# Substitutions in a minibinder against a Hydrogenophaga type III secretion system chaperone

Target chaperone (possibly a single domain): MDEPDLFTWLQHWRWNSGHEAQAAQAMHQVEPLALQVGDAWMALSPTPQADVIRVDVLIEPVLEHEVAPWICEELLRWSFSHPYASDGLQFALAPDGALVACAQLALEPGMEAPEVEEQLMETAEQVNEAWTLIMADALLQAYRAEQAPTAGQGSLAV

Starting binder, 85 residues: HSFRIDILSDRKVDDDFLEYFKEELKEFLEMLVSFLDDSDDDDDRSFFRFIDDDDDDDEETFREMLRSVNKLIREFFRLIRSSKS

The predicted pose of the binder on its target:
């Protein structure tokens, strides 16, 4: 085995070099690890819990100006309505305006790099699915609101 | 009347076309909701992460549907940009 697997590499290179029983202070000094898993870009960061990493999944590098305020408002409304059902997902704008989803991944004892990579791919898919469902629900509600008081074509959704 | 309107070839994204697209999108969204209700024992009280612990064909079919809906939503946002007048 010439190259350590992904899990060992993460622990050796970025994850553990600053976590020698360190406080939360040392954690925020570790640069996030940027990588691509499948088609998804993500950034991995340590958390105060040694067996948990933060995963920031890129959803959209640039939001269209025409829809960005609406999208952000809907994400905020969603967050209020689902405070306990996030599964660790939180949507945010990066400083450059990119839309990301923040999740947490627990690293179980004995995990190997292929297993961690598979979990990261699943996380990326779940983020994309959650984003899709949130937007779909918001669009459906917006459509129903436009159809209110309109006769004829304005039947409410179903 | 699903996606018969030729939105790729031109710039005639007017209010009538946008309304047709909204109706098609609405039907896809309702189909998605119906697919979730087919479980009957599963509900949508939280996110759909718990539907992933089975690796059968039903989960893959659902994920393909979500990918299709995602594509439609992204195209809808693009059409709004083009029809901004």
């Amino acid at each position: 085995m010439d190259e350590p697997d992904l899990f060992t590499w993460l622990q050796h290179w970025r994850w553990n070099s600053g976590h020698e029983a360190q406080a939360a202070q040392a954690m925020h000094q570790v640069e996030p690890l940027a990588l691509q898993v499948g088609d998804a870009w993500m950034a991995l960061s340590p958390t105060p819990q040694a067996d948990v990493i933060r995963v920031d999944v890129l959803i959209e590098p640039v939001l269209e100006h025409e829809v960005a305020p609406w999208i952000c408002e809907e994400l905020l409304r969603w967050s209020f309505s689902h405070p306990y059902a996030s599964d660790g997902l939180q949507f945010a704008l990066a400083p450059d305006g990119a839309l990301v989803a923040c999740a947490q991944l627990a690293l179980e004892p004995g995990m190997e790099a292929p297993e961690v990579e598979e979990q990261l791919m699943e996380t990326a898919e779940q983020v994309n699915e959650a984003w899709t469902l949130i937007m779909a629900d918001a669009l459906l509600q917006a459509y129903r609101a436009e159809q209110a008081p309109t006769a004829g074509q304005g039947s409410l959704a179903v | 009347h699903s996606f018969r309107i030729d939105i790729l070839s031109d710039r005639k994204v007017d209010d009538d076309f946008l309304e047709y697209f909204k109706e098609e999108l609405k039907e896809f969204l309702e189909m998605l909701v119906s697919f979730l209700d087919d479980s009957d024992d599963d509900d949508d009280r939280s996110f759909f992460r718990f539907i992933d612990d089975d690796d059968d064909d039903d989960e893959e079919t659902f994920r393909e549907m979500l990918r299709s809906v995602n594509k439609l939503i992204r195209e809808f946002f693009r059409l709004i940009r083009s029809s901004k007048s």

The site is largely helical and centres on target residues E122 to Q147, with additions from I59 to I71, W78 and S86. All structures and binding effects described here are computed, not measured. The starting design, which has no reliably modelled position on the target, is the first running best. Each step modifies the running best and is compared with it.

## Step 1. F77I/R81Q

Both residues lie in binder helix 4, and neither has contacts that can be assigned yet. Put simply, F77I/R81Q is predicted to make the binder stick less tightly. Its placement stays uncertain, so contacts offer no explanation, and the pair is discarded.

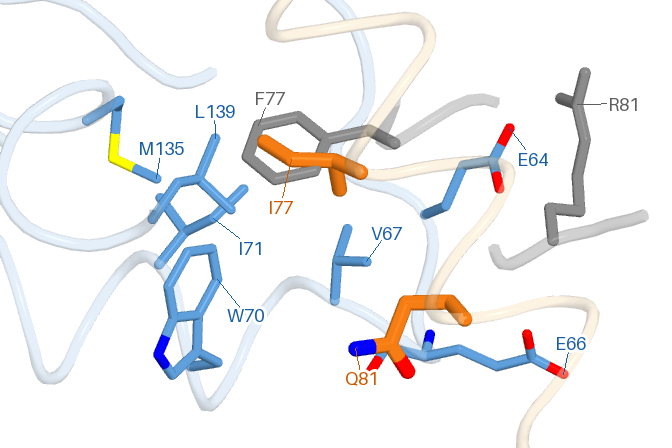
F77I/R81Q near target E64, V67, W70 and I71, with old side chains in gray, new ones in orange and target residues in blue. Only one of the repeated predictions is pictured each time, with dashes for its possible hydrogen bonds; the text follows the consensus of the predictions, so the two can differ.

## Step 2. L32E/I80Y

Binder L32 is in helix 2 and I80 in helix 4, again without known partners. L32E/I80Y probably impairs binding, according to the prediction. No dependable pose emerges, and the two effects cannot be separated. Neither substitution is kept.

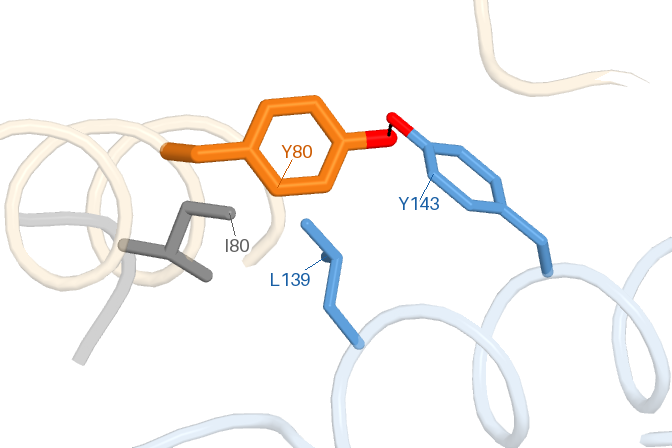
I80Y near target L139 and Y143, with the old binder superposed on the new pose.

## Step 3. K26G

Binder K26, in helix 2, likewise has no established contacts. The computed reading on K26G is a probable gain in affinity. The binder now adopts a defined pose, with G26 just grazing target L140 and Y143. Removing a long, charged side chain may let helix 2 approach these bulky residues. K26G enters the running best.

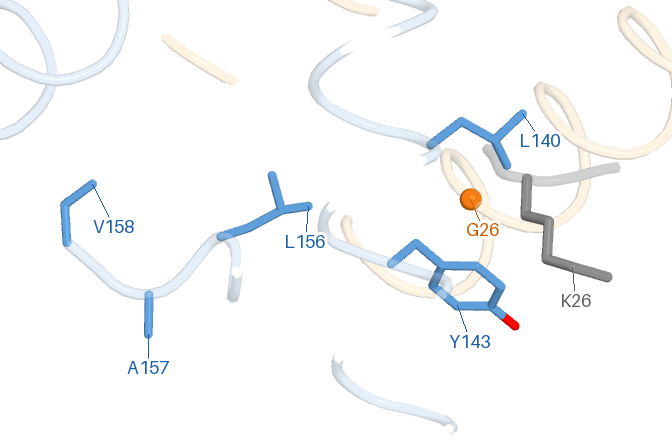
K26G beside target L140 and Y143.

## Step 4. R81F

Binder R81, in helix 4, rests against target E64 and forms a salt bridge with it. The modelled grip of the R81F variant loosens, and its pose becomes uncertain. Phenylalanine cannot pair with a carboxylate, which plausibly accounts for the loss. R81 stays.

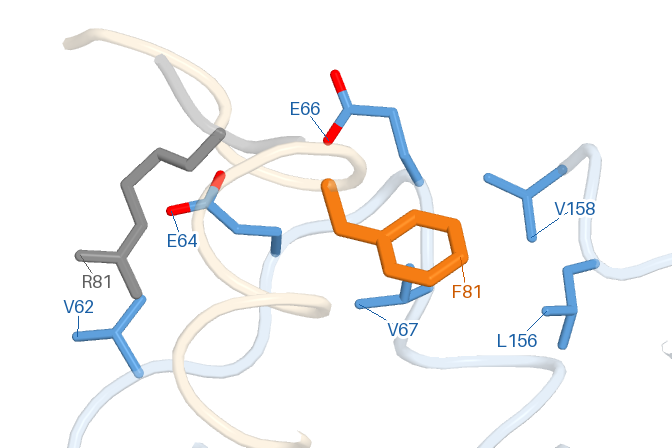
R81F near target V62, E64, E66 and V67, with the variant superposed on the earlier pose.

## Step 5. L66N

Binder L66, in helix 4, lies against target E129 and L133. In short, L66N is predicted to make the binder stick much less tightly. No reliable pose remains. The shorter, polar asparagine probably cannot reproduce leucine's particular fit against target L133, and it is not retained.

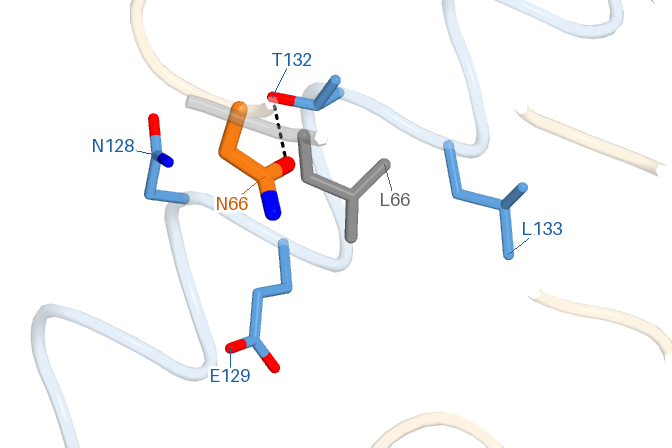
L66N among target N128, E129, T132 and L133.

## Step 6. V33I/N70R

Binder V33, in helix 2, contacts target L140, while binder N70, in helix 4, touches and hydrogen bonds to target T132. V33I/N70R is expected to impair binding severely. The model can no longer place the binder with confidence. Both replacements are larger and could crowd the interface, but neither is tested alone. The pair is dropped.

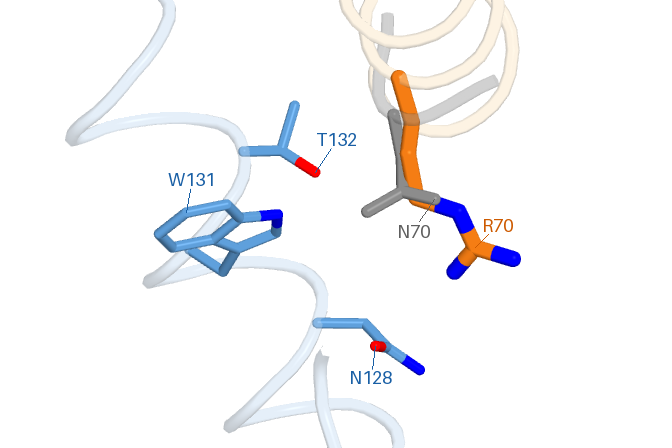
N70R near target N128, W131 and T132.

## Step 7. R63K

Binder R63, in helix 4, forms salt bridges with target E122, E125 and E129 and leans on the latter two. For R63K, the prediction reads as a probable loss in affinity. K63 only touches target E129, and binder R67 also loses its salt bridge to target E125. Charge alone seems insufficient: arginine's broad guanidinium group can engage several carboxylates more readily than lysine's single amine. R63 stays.

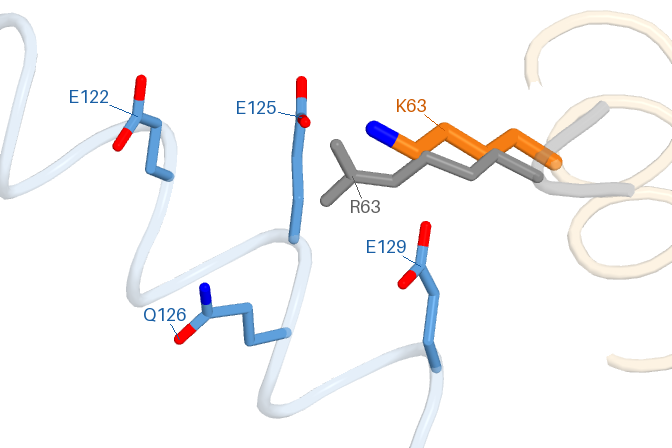
R63K facing target E122, E125, Q126 and E129.

## Step 8. K22D

Binder K22, in helix 2, makes a salt bridge with target E146. The computed grip of the K22D variant loosens sharply, leaving no settled pose. Losing the positive charge beside that glutamate is a likely cause, and aspartate may add repulsion. The running best is unchanged.

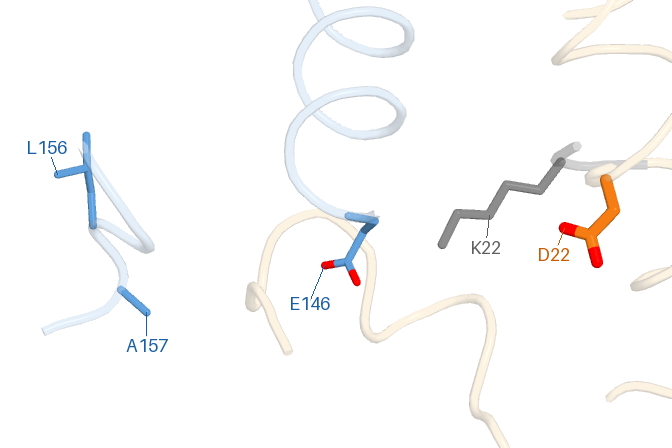
K22D near target E146, L156 and A157.

## Step 9. R4M

Binder R4, in helix 1, has no persistent contact with the target. Put simply, R4M is predicted to make the binder stick more tightly. M4 makes no lasting contact either, but binder R45 gains a backbone hydrogen bond to target R144, and binder F48 meets target D137. The effect appears indirect, and the contacts do not reveal its cause. R4M is carried forward.

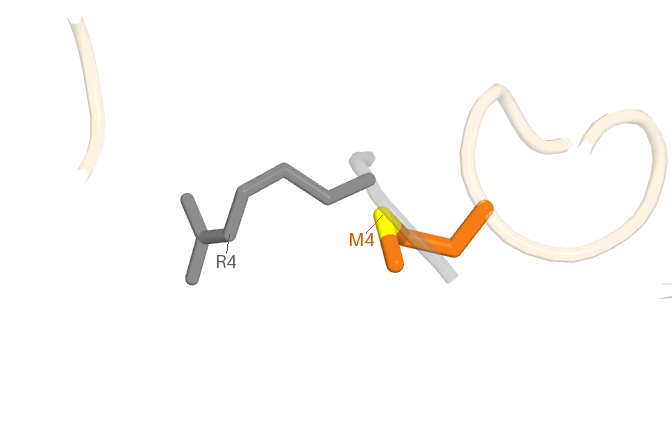
R4M, with no target residue close enough to be drawn.

## Step 10. I73V

Binder I73, in helix 4, nestles against target M135, A136 and L139. I73V probably impairs binding greatly, judging by the model. The variant has no trustworthy pose. Valine is only one carbon smaller, which suggests that this hydrophobic patch needs isoleucine's full reach. I73 stays.

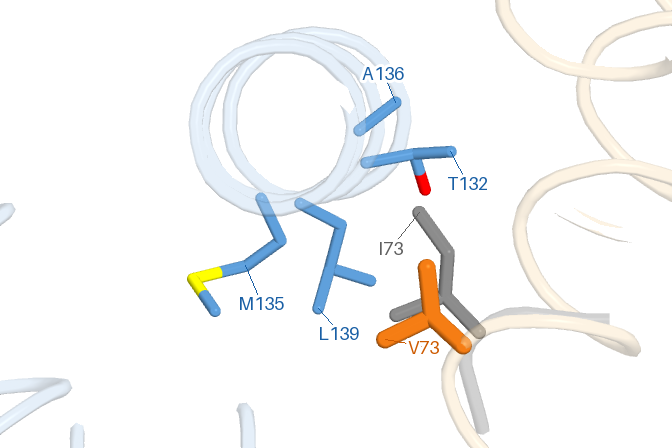
I73V against target T132, M135, A136 and L139.

## Step 11. L66I

Binder L66, which adjoins target E129 and L133 from helix 4, is replaced by its isomer. The computed reading on L66I is a large loss in affinity. I66 keeps both partners and adds target T132, but the pose shifts. Binder F3 and M4 reach the target, while binder K22 loses its salt bridge to target E146 and binder E30 leaves target Y143 and R144. Taken with L66N, this suggests that leucine's shape matters beyond its hydrophobicity. L66 stays.

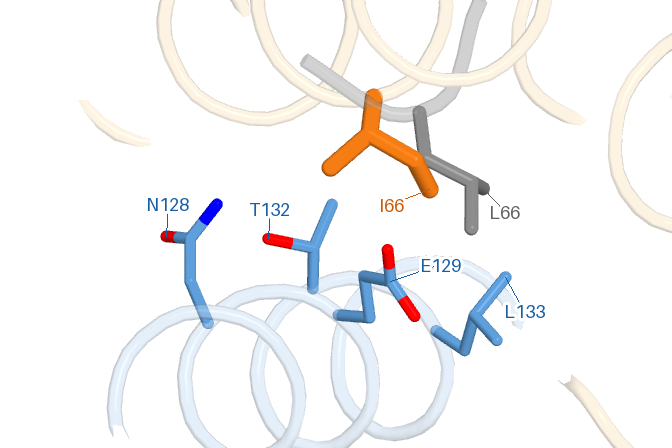
L66I among target N128, E129, T132 and L133.

## Step 12. S46D

Binder S46, in the loop before helix 3, hydrogen bonds to target D137. The predicted grip of the S46D variant loosens greatly. D46 has no steady partner, and the backbone hydrogen bonds from binder R45 to target R144 and binder F47 to target D137 disappear, although binder E23 gains a hydrogen bond to target Y143. Replacing a hydroxyl with a like charge probably pushes the loop away from target D137. S46D is discarded.

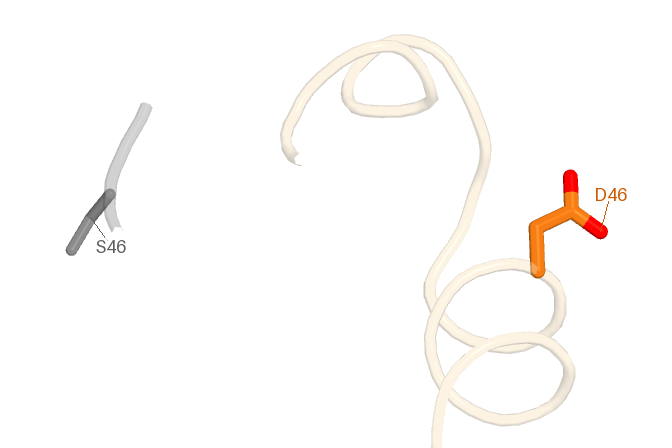
S46D, with the old binder superposed on the new pose and no target residue near enough to be drawn.

## Step 13. K84S

Binder K84, at the end of helix 4, rests on target E66. In plain terms, K84S is predicted to make the binder stick far less tightly. S84 still touches target E66 and even hydrogen bonds to it, but the pose moves. Binder R45 and F47 lose their backbone hydrogen bonds, and F47 parts from target A136. Lysine's length and charge may help hold the binder in register. K84 stays.

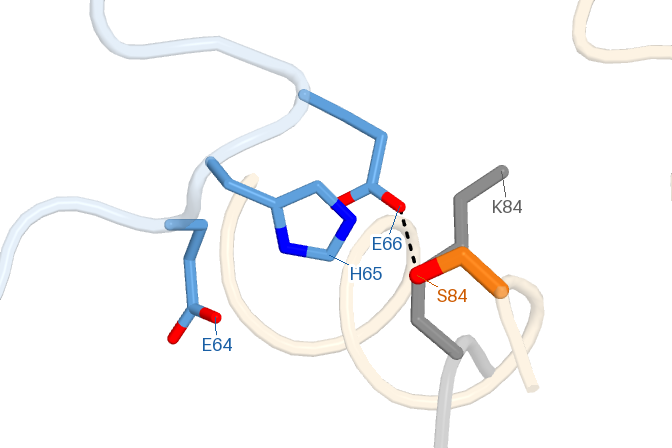
K84S beside target E64, H65 and E66.

## Step 14. F76W

Binder F76, in helix 4, contacts target L139. F76W probably improves binding, according to the model. W76 keeps that contact and extends to target V67 and W70, so the larger ring seems to bridge two hydrophobic surfaces. Binder L25, I73 and F77 gain contacts with target L139, T132 and E60, respectively, while binder E30 and F47 lose some. F76W joins the running best.

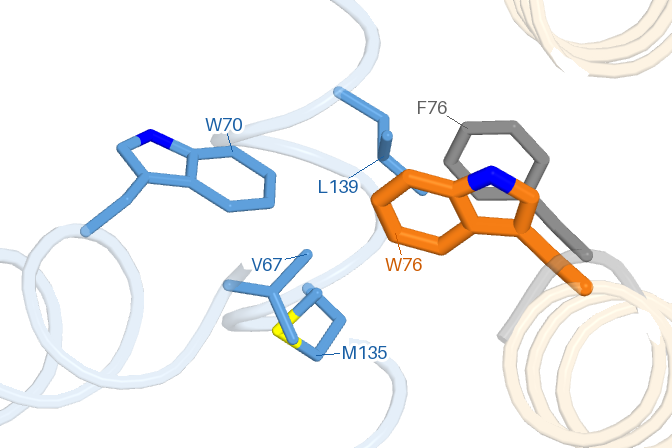
F76W among target V67, W70, M135 and L139.

## Step 15. E27H/F48L

Binder E27, in helix 2, touches target Y143, and binder F48, in helix 3, lies against target L133, I134 and D137. For E27H/F48L, the prediction reads as a probable gain in affinity. H27 keeps the contact with target Y143 and adds a hydrogen bond, while L48 retains only target I134 and D137. Binder F47 regains target L133 and a backbone hydrogen bond to D137. Binder E30 returns to target Y143, and binder L29 leaves target L140. The new hydrogen bond or a better-seated helix 3 could be responsible, but neither substitution is isolated. Both are kept.

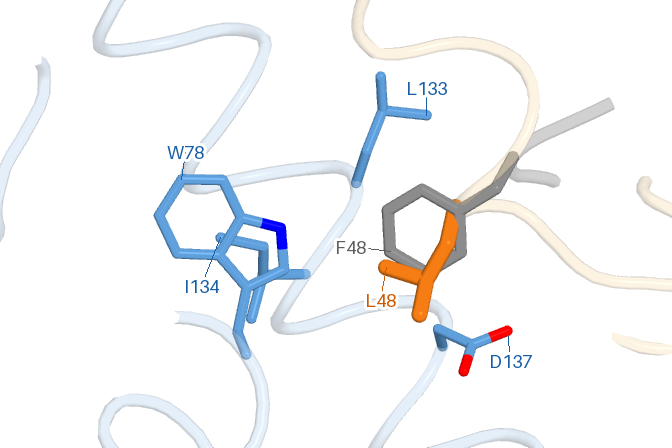
F48L beside target W78, L133, I134 and D137.

## Step 16. S2I

Binder S2, in the N-terminal loop, has no regular target partner. The modelled grip of the S2I variant neither tightens nor loosens appreciably. I2 also finds no partner, consistent with a position outside the interface. The substitution is not adopted.

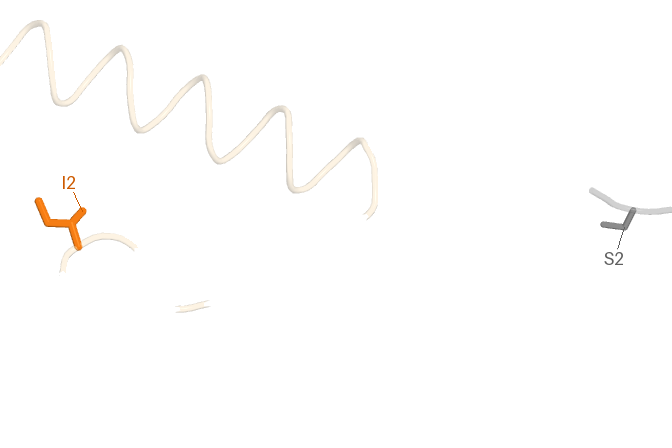
S2I, with the old binder superposed on the new pose and no target residue in drawing range.

## Step 17. F77L

Binder F77, in helix 4, touches target E60, I71 and W131. Put simply, F77L is predicted to leave the binder sticking about as before. L77 retains only target E60, while binder E30 gains contact with target R144. The ring's other contacts may contribute little, or their loss may be offset. F77 stays.

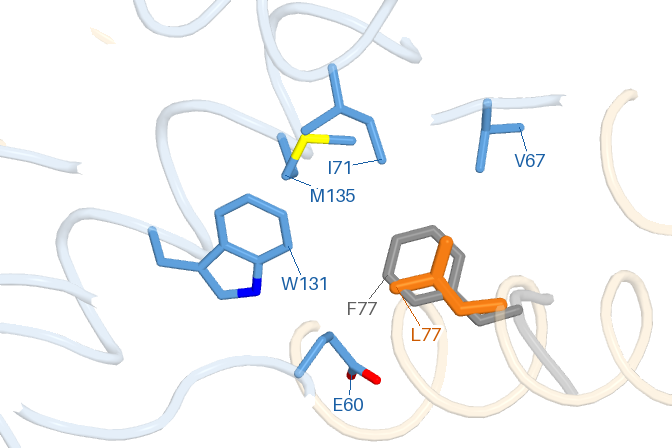
F77L near target E60, V67, I71, W131 and M135.

## Step 18. K22L

Binder K22, in helix 2, now only brushes target L139 and E146. K22L is expected to impair binding severely, and the pose becomes unreliable. Such light contacts do not explain the size of the loss. As with K22D, the positive charge may be what matters, perhaps because it offsets binder E19 and E23 near target E146. K22 stays.

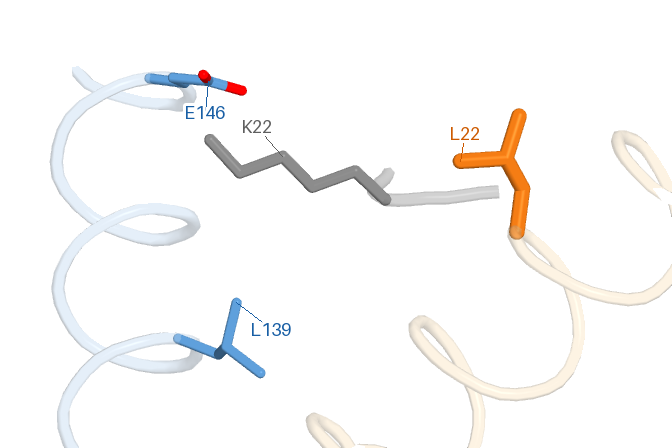
K22L near target L139 and E146, with the variant superposed on the earlier pose.

## The best design

The best design comes from step 15 and carries R4M/K26G/E27H/F48L/F76W. It has a confidently modelled interface and is predicted to bind far better than the start.

Its sequence is: HSFMIDILSDRKVDDDFLEYFKEELGHFLEMLVSFLDDSDDDDDRSFLRFIDDDDDDDEETFREMLRSVNKLIREWFRLIRSSKS

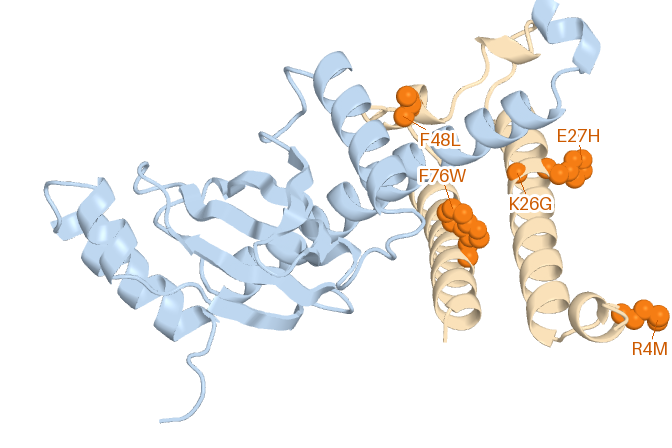
The final complex, with the target in pale blue, the binder in pale orange and side chains that differ from the start as orange spheres.

## What the target wants from a binder

The predictions favor closely fitted hydrophobic side chains along the target helix from L133 to L140: leucine at binder position 66 and isoleucine at 73, supported by L25, L29, V33 and F47. Tryptophan at binder position 76 links target L139 to V67 and W70, whereas position 77 accepts phenylalanine or leucine. Near target L140 and Y143, glycine is preferred to lysine at binder position 26. Binder H27 and L48 are supported only as a pair, and M4 appears to help indirectly.

Around this core, the predictions favor positive charge facing the target's glutamates: binder R63 at target E122, E125 and E129, R81 at target E64, K84 at target E66, and K22 near target E146. Binder S46 supplies a small hydrogen-bond donor for target D137.

The modelled results argue against placing acids beside target D137 or E146, removing those positive charges, or enlarging binder positions 33 and 70 together. Even conservative substitutions call for caution at the interface, since R63K, L66I and I73V are all predicted to weaken binding.